# Fitting a nanobody to a RelE/ParE family toxin

This site poses a mixed chemical problem. A helical face of the target, a bacterial type II toxin-antitoxin system toxin of the RelE/ParE family, displays aromatic side chains among acidic ones. A binder must cover the rings without stranding the charges.

Target sequence: MSSYQFTPQAVEDLFEIWSYIAADDLDAADRVEEAIHTACGFLSDTPLAGRIREDLTALPLRFWIVQPYRNYWIAYHPEKKPLHVIRIIHAARNIPNILR

Starting nanobody: QVQLQESGGGLVQAGGSLRLSCAASGRTISDLNMGWFRQAPGKEREFVAAVLESSGKTYYADSVKGRFTISRDNAKNTVFLQMNSLKPEDTAVYYCAGMRYPYSGGVLRLIFYWGKGTQVTVSS

Folding the sequences together gives this model.
């Protein structure tokens, strides 16, 4: 059984995302939340799937783009057990920044 | 488990104000994100406001921004909704909610603890 845990900041990130979407559509907020959890479960089983981004942090973190809601990135610590989800980022602008 | 009880609802004229209270028992709210939701007859429950546990940051539905203020008093185990400049479309049953994510496990979902609701009726 895969497992993961959120840091306190990642929990707040998730609430910020959910609350932002819920202001217009509670069902959409729930769907995005579920996609984030599905991605975290996948990363628990496949911790090296995300990309290393040394340009963003010196910490040993990887980044994963949530499907199908590609505006959301998961920053996580792949070597921790259970998997540590560090941040959940609404990152449409950050994807263009990665290419700079 | 937490039990939530709203109070302060009632009938008010348009342009008026009400302050809703939500008293919690069974556990402290200090580790919960707290929020308010509302449901008008024949409509789905909608988000109104939230205040986050760790940062104190607040979020509001666009329809209430600038008119409603959420706050919490952890010492009194109570959350509030100050509603100003009330409009007939604010008429609804208002629900207090405690919200958290489980910290680990497989598929994790937002857990809600719902209050029983309080009626707010805004007459024109």
């Amino acid at each position: 059984m895969s497992s993961y845990q959120f840091t306190p900041q990642a929990v707040e990130d998730l609430f910020e995302i959910w609350s932002y979407i819920a202001a217009d559509d509670l069902d959409a907020a729930d769907r995005v939340e579920e996609a984030i959890h599905t991605a975290c479960g996948f990363l628990s089983d496949t911790p090296l799937a995300g990309r290393i981004r040394e340009d963003l942090t010196a910490l040993p973190l990887r980044f994963w783009i949530v499907q199908p809601y590609r505006n959301y990135w998961i920053a996580y610590h792949p070597e921790k057990k259970p998997l540590h989800v560090i941040r959940i980022i609404h990152a449409a602008r950050n994807i263009p920044n990665i290419l700079r | 488990q937490v039990q939530l009880q709203e109070s302060g609802g009632g009938l008010v004229q348009a342009g008026g104000s009400l302050r809703l209270s939500c008293a919690a028992s069974g556990r402290t709210i200090s580790d919960l994100n707290m929020g308010w939701f509302r449901q008008a007859p024949g409509k789905e429950r909608e988000f109104v406001a939230a205040v986050l546990e760790s940062s104190g940051k607040t979020y509001y539905a666009d329809s209430v921004k600038g008119r409603f203020t959420i706050s919490r008093d952890n010492a009194k185990n109570t959350v509030f909704l100050q509603m100003n400049s009330l409009k007939p479309e604010d008429t609804a049953v208002y629900y207090c909610a405690g919200m958290r994510y489980p910290y680990s496990g497989g598929v994790l979902r937002l857990i809600f603890y719902w209050g029983k609701g309080t009626q707010v009726t805004v007459s024109s």

Every structure and outcome here reflects a model's prediction, not a laboratory measurement. Numbering is sequential along each chain, rather than by an antibody scheme.

Initially, the nanobody's CDR3 covered the target's F15 and W18 and reached Y4 and H37. CDR2 met the target's E12 and E16, while framework F37 and F47 lay against the stretch from W18 to L26. Each trial changed the best binder so far, the incumbent.

## Trial 1: L to F at position 108, L to I at position 110

Model output for this CDR3 pair: improved binding, making it the incumbent. F108 lay against the target's S2, Y4 and H37, giving up leucine's F6 contact and backbone hydrogen bond to Y4. I110 kept the target's F15 and W18 covered and added packing against E33. A ring may suit the aromatic neighbours of 108, but either change could be responsible.

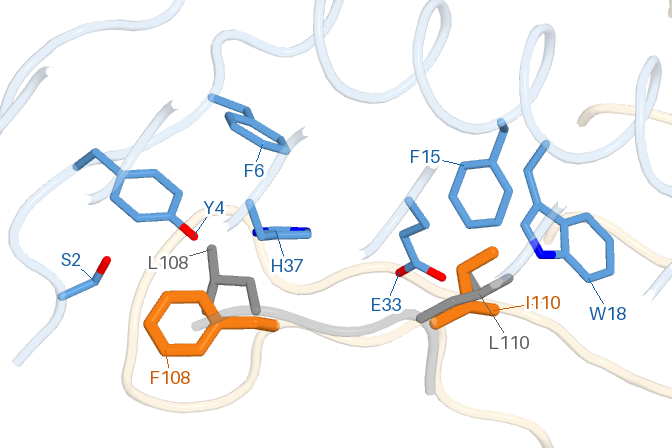
L to F at 108 and L to I at 110 (old gray, new orange), with target residues in blue, including Y4, F15, W18 and H37. Throughout, dashed lines are the polar contacts of just the one model drawn; a bond that most other predictions lack is treated as absent in the text.

## Trial 2: P to D at position 102, G to R at position 105

The short version: likely worse binding. In CDR3, P102 had lacked a stable contact, and G105 had grazed the target's S2. The model could not place the variant reliably, so contacts offer no explanation. Replacing proline or glycine can alter a loop's shape.

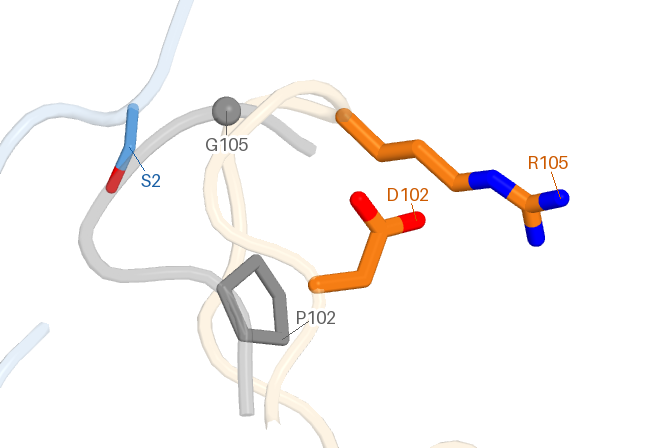
P to D at 102 and G to R at 105, overlaid on the incumbent's pose near target S2.

## Trial 3: Y to S at position 101, F to V at position 108

All told, this variant was predicted to bind far more weakly. Y101 had touched the target's F6, V11, L14 and F15 and hydrogen-bonded to H37, which F108 also contacted. No dependable pose emerged, but shrinking both CDR3 rings plausibly left hydrophobic surface uncovered.

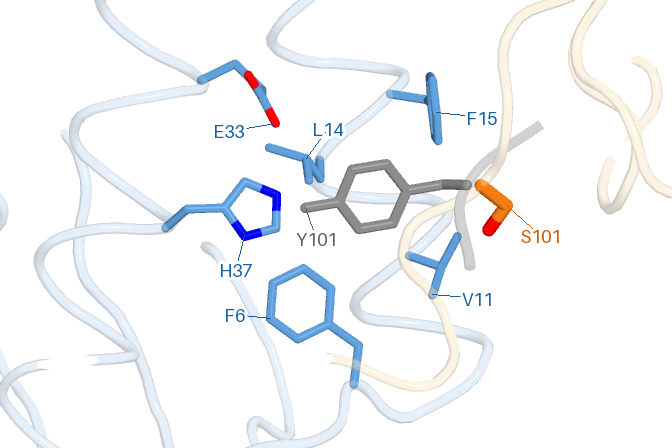
Y to S at 101, with target F6, V11, L14, F15 and H37.

## Trial 4: N to F at position 33, F to W at position 108

On this prediction, the pair would weaken binding. CDR1's N33 had rested against the target's F15, and F108 against S2, Y4 and H37. Larger rings may have crowded these sites, although the variant's placement was uncertain.

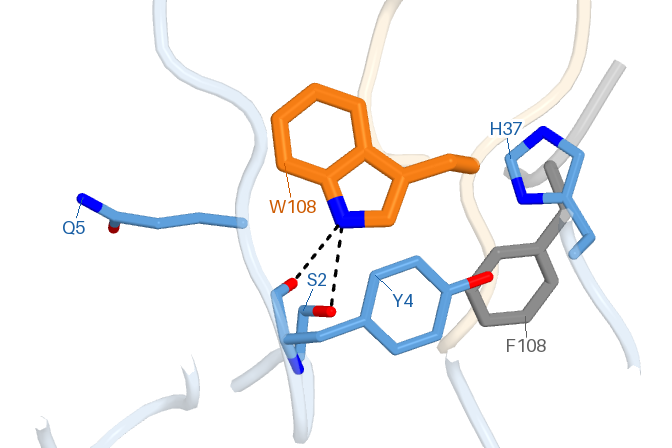
F to W at 108, with target S2, Y4, Q5 and H37.

## Trial 5: F to L at position 108, F to M at position 112

The model indicated impaired binding. CDR3 lost the rings that had met the target's Y4 and H37 (from 108) and W18 (from 112). Flexible aliphatic chains may fit these flat partners less well, but no reliable pose was available to check.

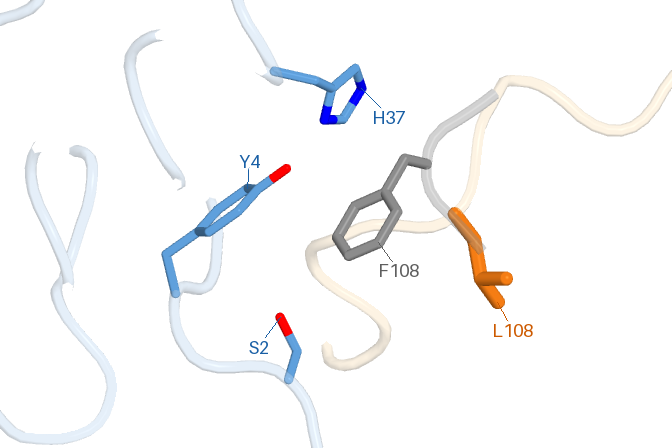
F to L at 108, with target S2, Y4 and H37.

## Trial 6: M to L at position 99, I to V at position 110

In short, binding was likely much worse. Both original CDR3 residues had touched the target's F15, and I110 also W18 and E33. The new arrangement was unresolved; shorter side chains may have fallen short of the helix.

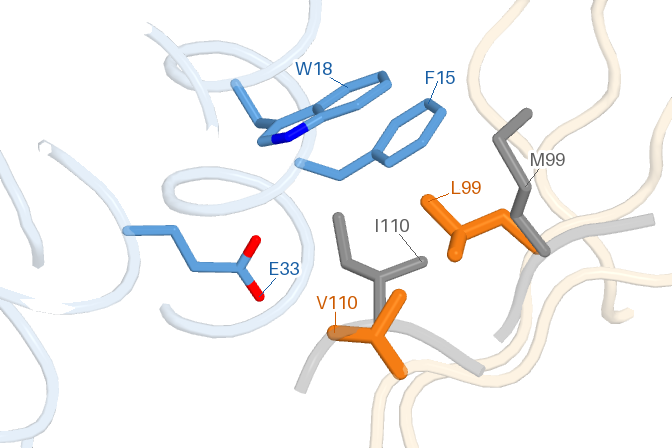
M to L at 99 and I to V at 110, with target F15, W18 and E33.

## Trial 7: Y to F at position 59, G to N at position 105

Overall, this variant was expected to bind about as well, and the incumbent stayed. CDR2's F59 kept tyrosine's contacts with the target's E16, S19 and Y20, suggesting that the hydroxyl was dispensable. N105 only brushed the target's S2 and Y4, while I110 lost its packing against E33.

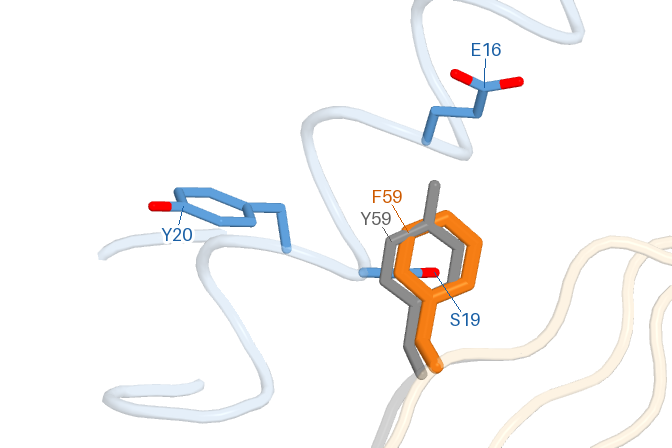
Y to F at 59, with target E16, S19 and Y20.

## Trial 8: G to P at position 105, I to L at position 110

By this prediction, binding would be weaker. G105 had hardly reached the target, whereas I110 had fitted against its F15, W18 and E33. Proline may have strained the loop, or isoleucine's branching may fit better. The uncertain pose could not distinguish these.

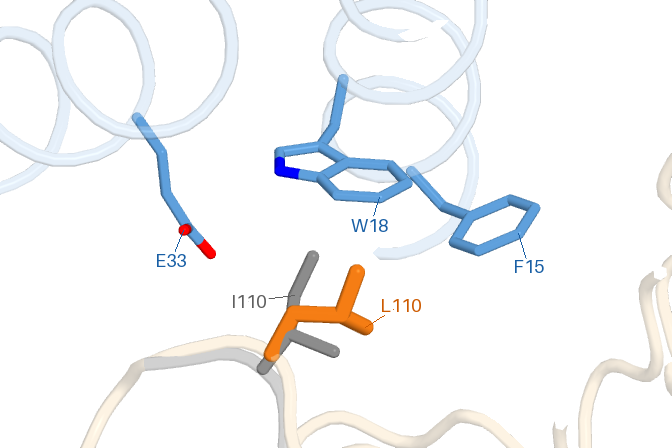
I to L at 110, with target F15, W18 and E33.

## Trial 9: I to P at position 110, F to I at position 112

The model reported greatly impaired binding. Both original residues had covered the target's W18, and I110's backbone had hydrogen-bonded to E33. Proline cannot donate such a bond, and isoleucine lacks a ring. Both are plausible costs, though the variant could not be positioned with confidence.

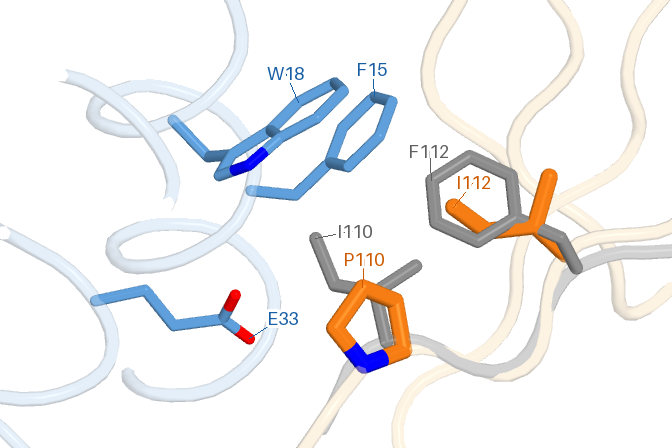
I to P at 110 and F to I at 112, with target F15, W18 and E33.

## Trial 10: Y to M at position 59, F to W at position 112

Briefly: likely far worse binding. Y59 had lain along the target's E16, S19 and Y20, and F112 against W18. With no trustworthy pose, a lost ring at 59 and excess bulk at 112 both remain possible causes.

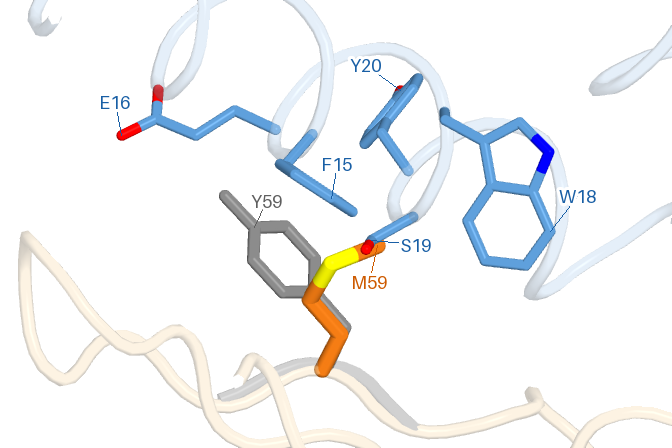
Y to M at 59, overlaid on the incumbent's pose beside target E16, S19 and Y20.

## Trial 11: R to D at position 100, G to R at position 105

Altogether, this variant was predicted to bind far more strongly, and it became the incumbent. D100, like arginine before it, only skimmed the target's F15, and R105 lost glycine's faint touch on S2. However, the binder's unchanged Y103 now lay against the target's Q5 and F6 and hydrogen-bonded to F6's backbone. The pair may have reshaped CDR3. Arginine at 105 had also appeared in unfavorable trial 2, so context evidently mattered.

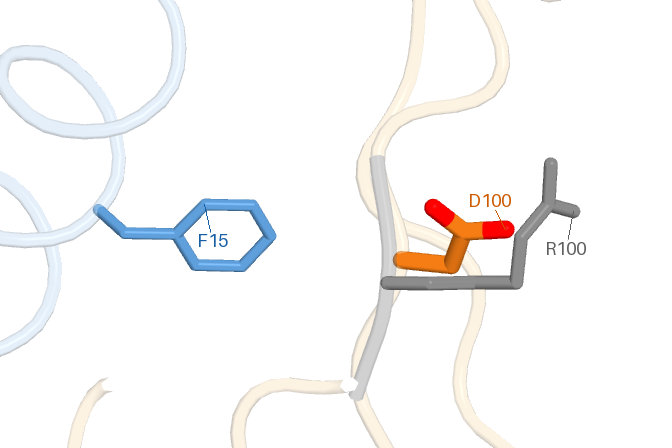
R to D at 100, with target F15.

## Trial 12: E to L at position 53, S to D at position 104

On this prediction, binding would be stronger, and the variant took over as incumbent. Neither original residue had held a contact. CDR2's L53 now just reached the target's E12, while CDR3's D104 made no lasting contact. Removing a negative charge near E12 may have helped, but the contacts explain little.

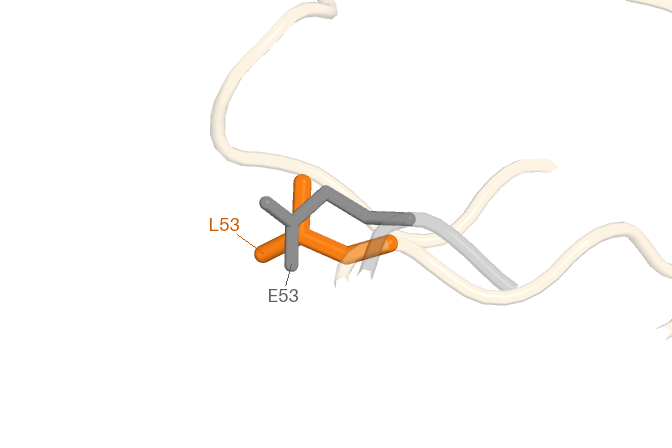
E to L at 53, with no target residue close enough to draw.

## Trial 13: T to S at position 28, P to D at position 102

Model output: severely impaired binding. Neither position 28, in CDR1, nor 102 engaged the target before or after. The binder's Y101 lost a hydrogen bond it had been making to the target's Y4, although Y59 gained one to E16 and F108 reached S2. As in trial 2, proline may have been bracing CDR3.

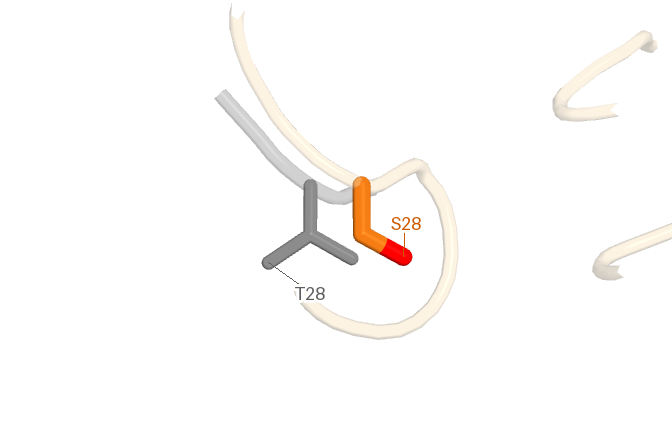
T to S at 28, with no target residue within drawing range.

## Trial 14: L to K at position 53, F to L at position 108

The upshot was likely much worse binding. K53 lost leucine's slight contact with the target's E12 and formed no salt bridge. L108 still touched the target's Y4, but traded packing on H37 for a backbone hydrogen bond. The binder's S54 also lost packing against E12, and Y101 its bond to Y4, suggesting that both loops loosened.

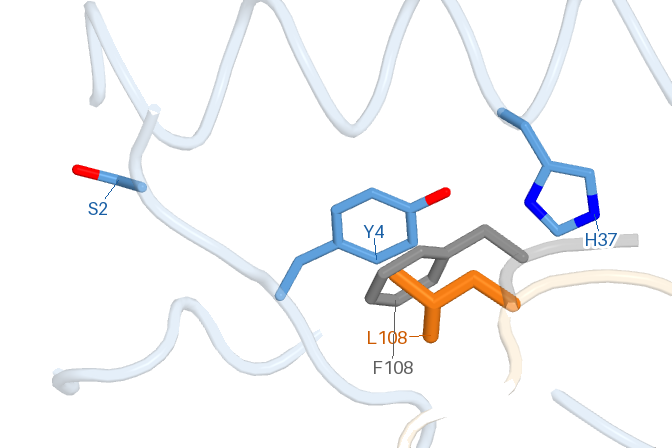
F to L at 108, with target S2, Y4 and H37.

## Trial 15: S to Y at position 55, F to L at position 108

In all, this variant was expected to bind far more weakly. CDR2's S55 had hydrogen-bonded to the target's E12 through side chain and backbone; Y55, perhaps too bulky, did neither. The binder's L52 also left E12, although S54 gained a bond to E16. L108 touched the target's S2 and Y4 but again held H37 only by a backbone bond, and Y101 again lost its bond to Y4.

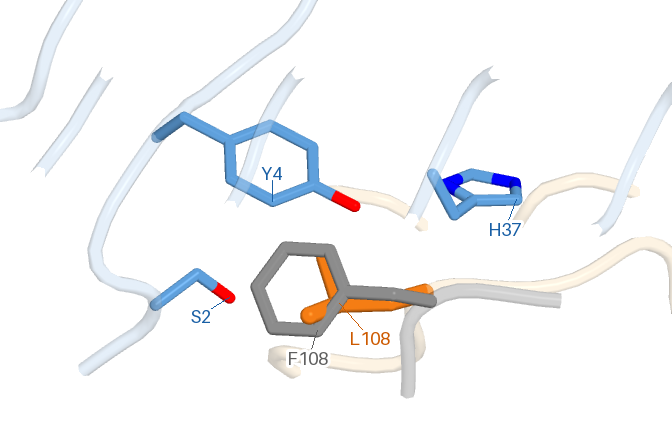
F to L at 108, beside target S2, Y4 and H37.

## Trial 16: T to S at position 28, I to T at position 111

By this prediction, binding would be essentially no different, so the incumbent stayed. Neither position 28 nor CDR3's 111 engaged the target, before or after. Tolerance of S28 here points to D102 as the likelier liability in trial 13.

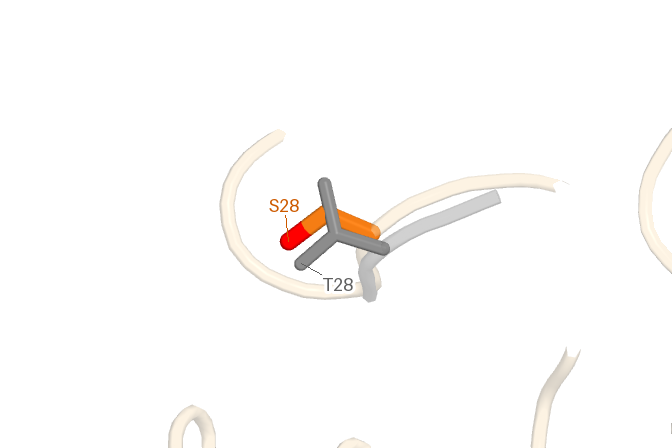
T to S at 28, with no target residue near enough to show.

## The final design

The best design came from trial 12 and carried L53, D100, D104, R105, F108 and I110. It was predicted to bind far better than the starting nanobody, with a confidently modelled interface.

Final sequence: QVQLQESGGGLVQAGGSLRLSCAASGRTISDLNMGWFRQAPGKEREFVAAVLLSSGKTYYADSVKGRFTISRDNAKNTVFLQMNSLKPEDTAVYYCAGMDYPYDRGVFRIIFYWGKGTQVTVSS

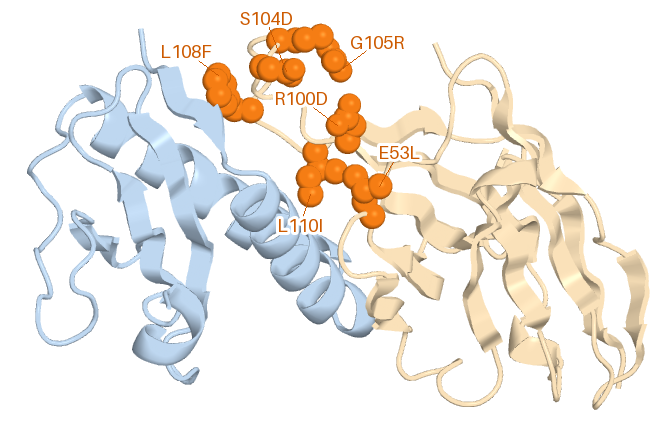
The final complex, with the target pale blue, the binder pale orange and changed side chains as orange spheres.

## What this target wants

The predictions favor hydrophobic cover for the target's F15 and W18, supplied by binder M99, I110 and F112, with framework F37 and F47 alongside. They favor aromatic side chains at binder positions 101, 103 and 108, facing the target's Y4, Q5, F6 and H37, and a ring at 59 against S19 and Y20.

For the target's acids, the favored arrangement has small hydrogen-bonding residues at binder 54 and 55 beside E12, K57 paired with E16, and the backbone of 110 bonded to E33.

The predictions argue against shrinking the CDR3 rings, enlarging 108 or 112 to tryptophan, putting bulk at 55, proline at 110 or aspartate at 102. Because the changes always came in pairs, each single-position preference remains an inference.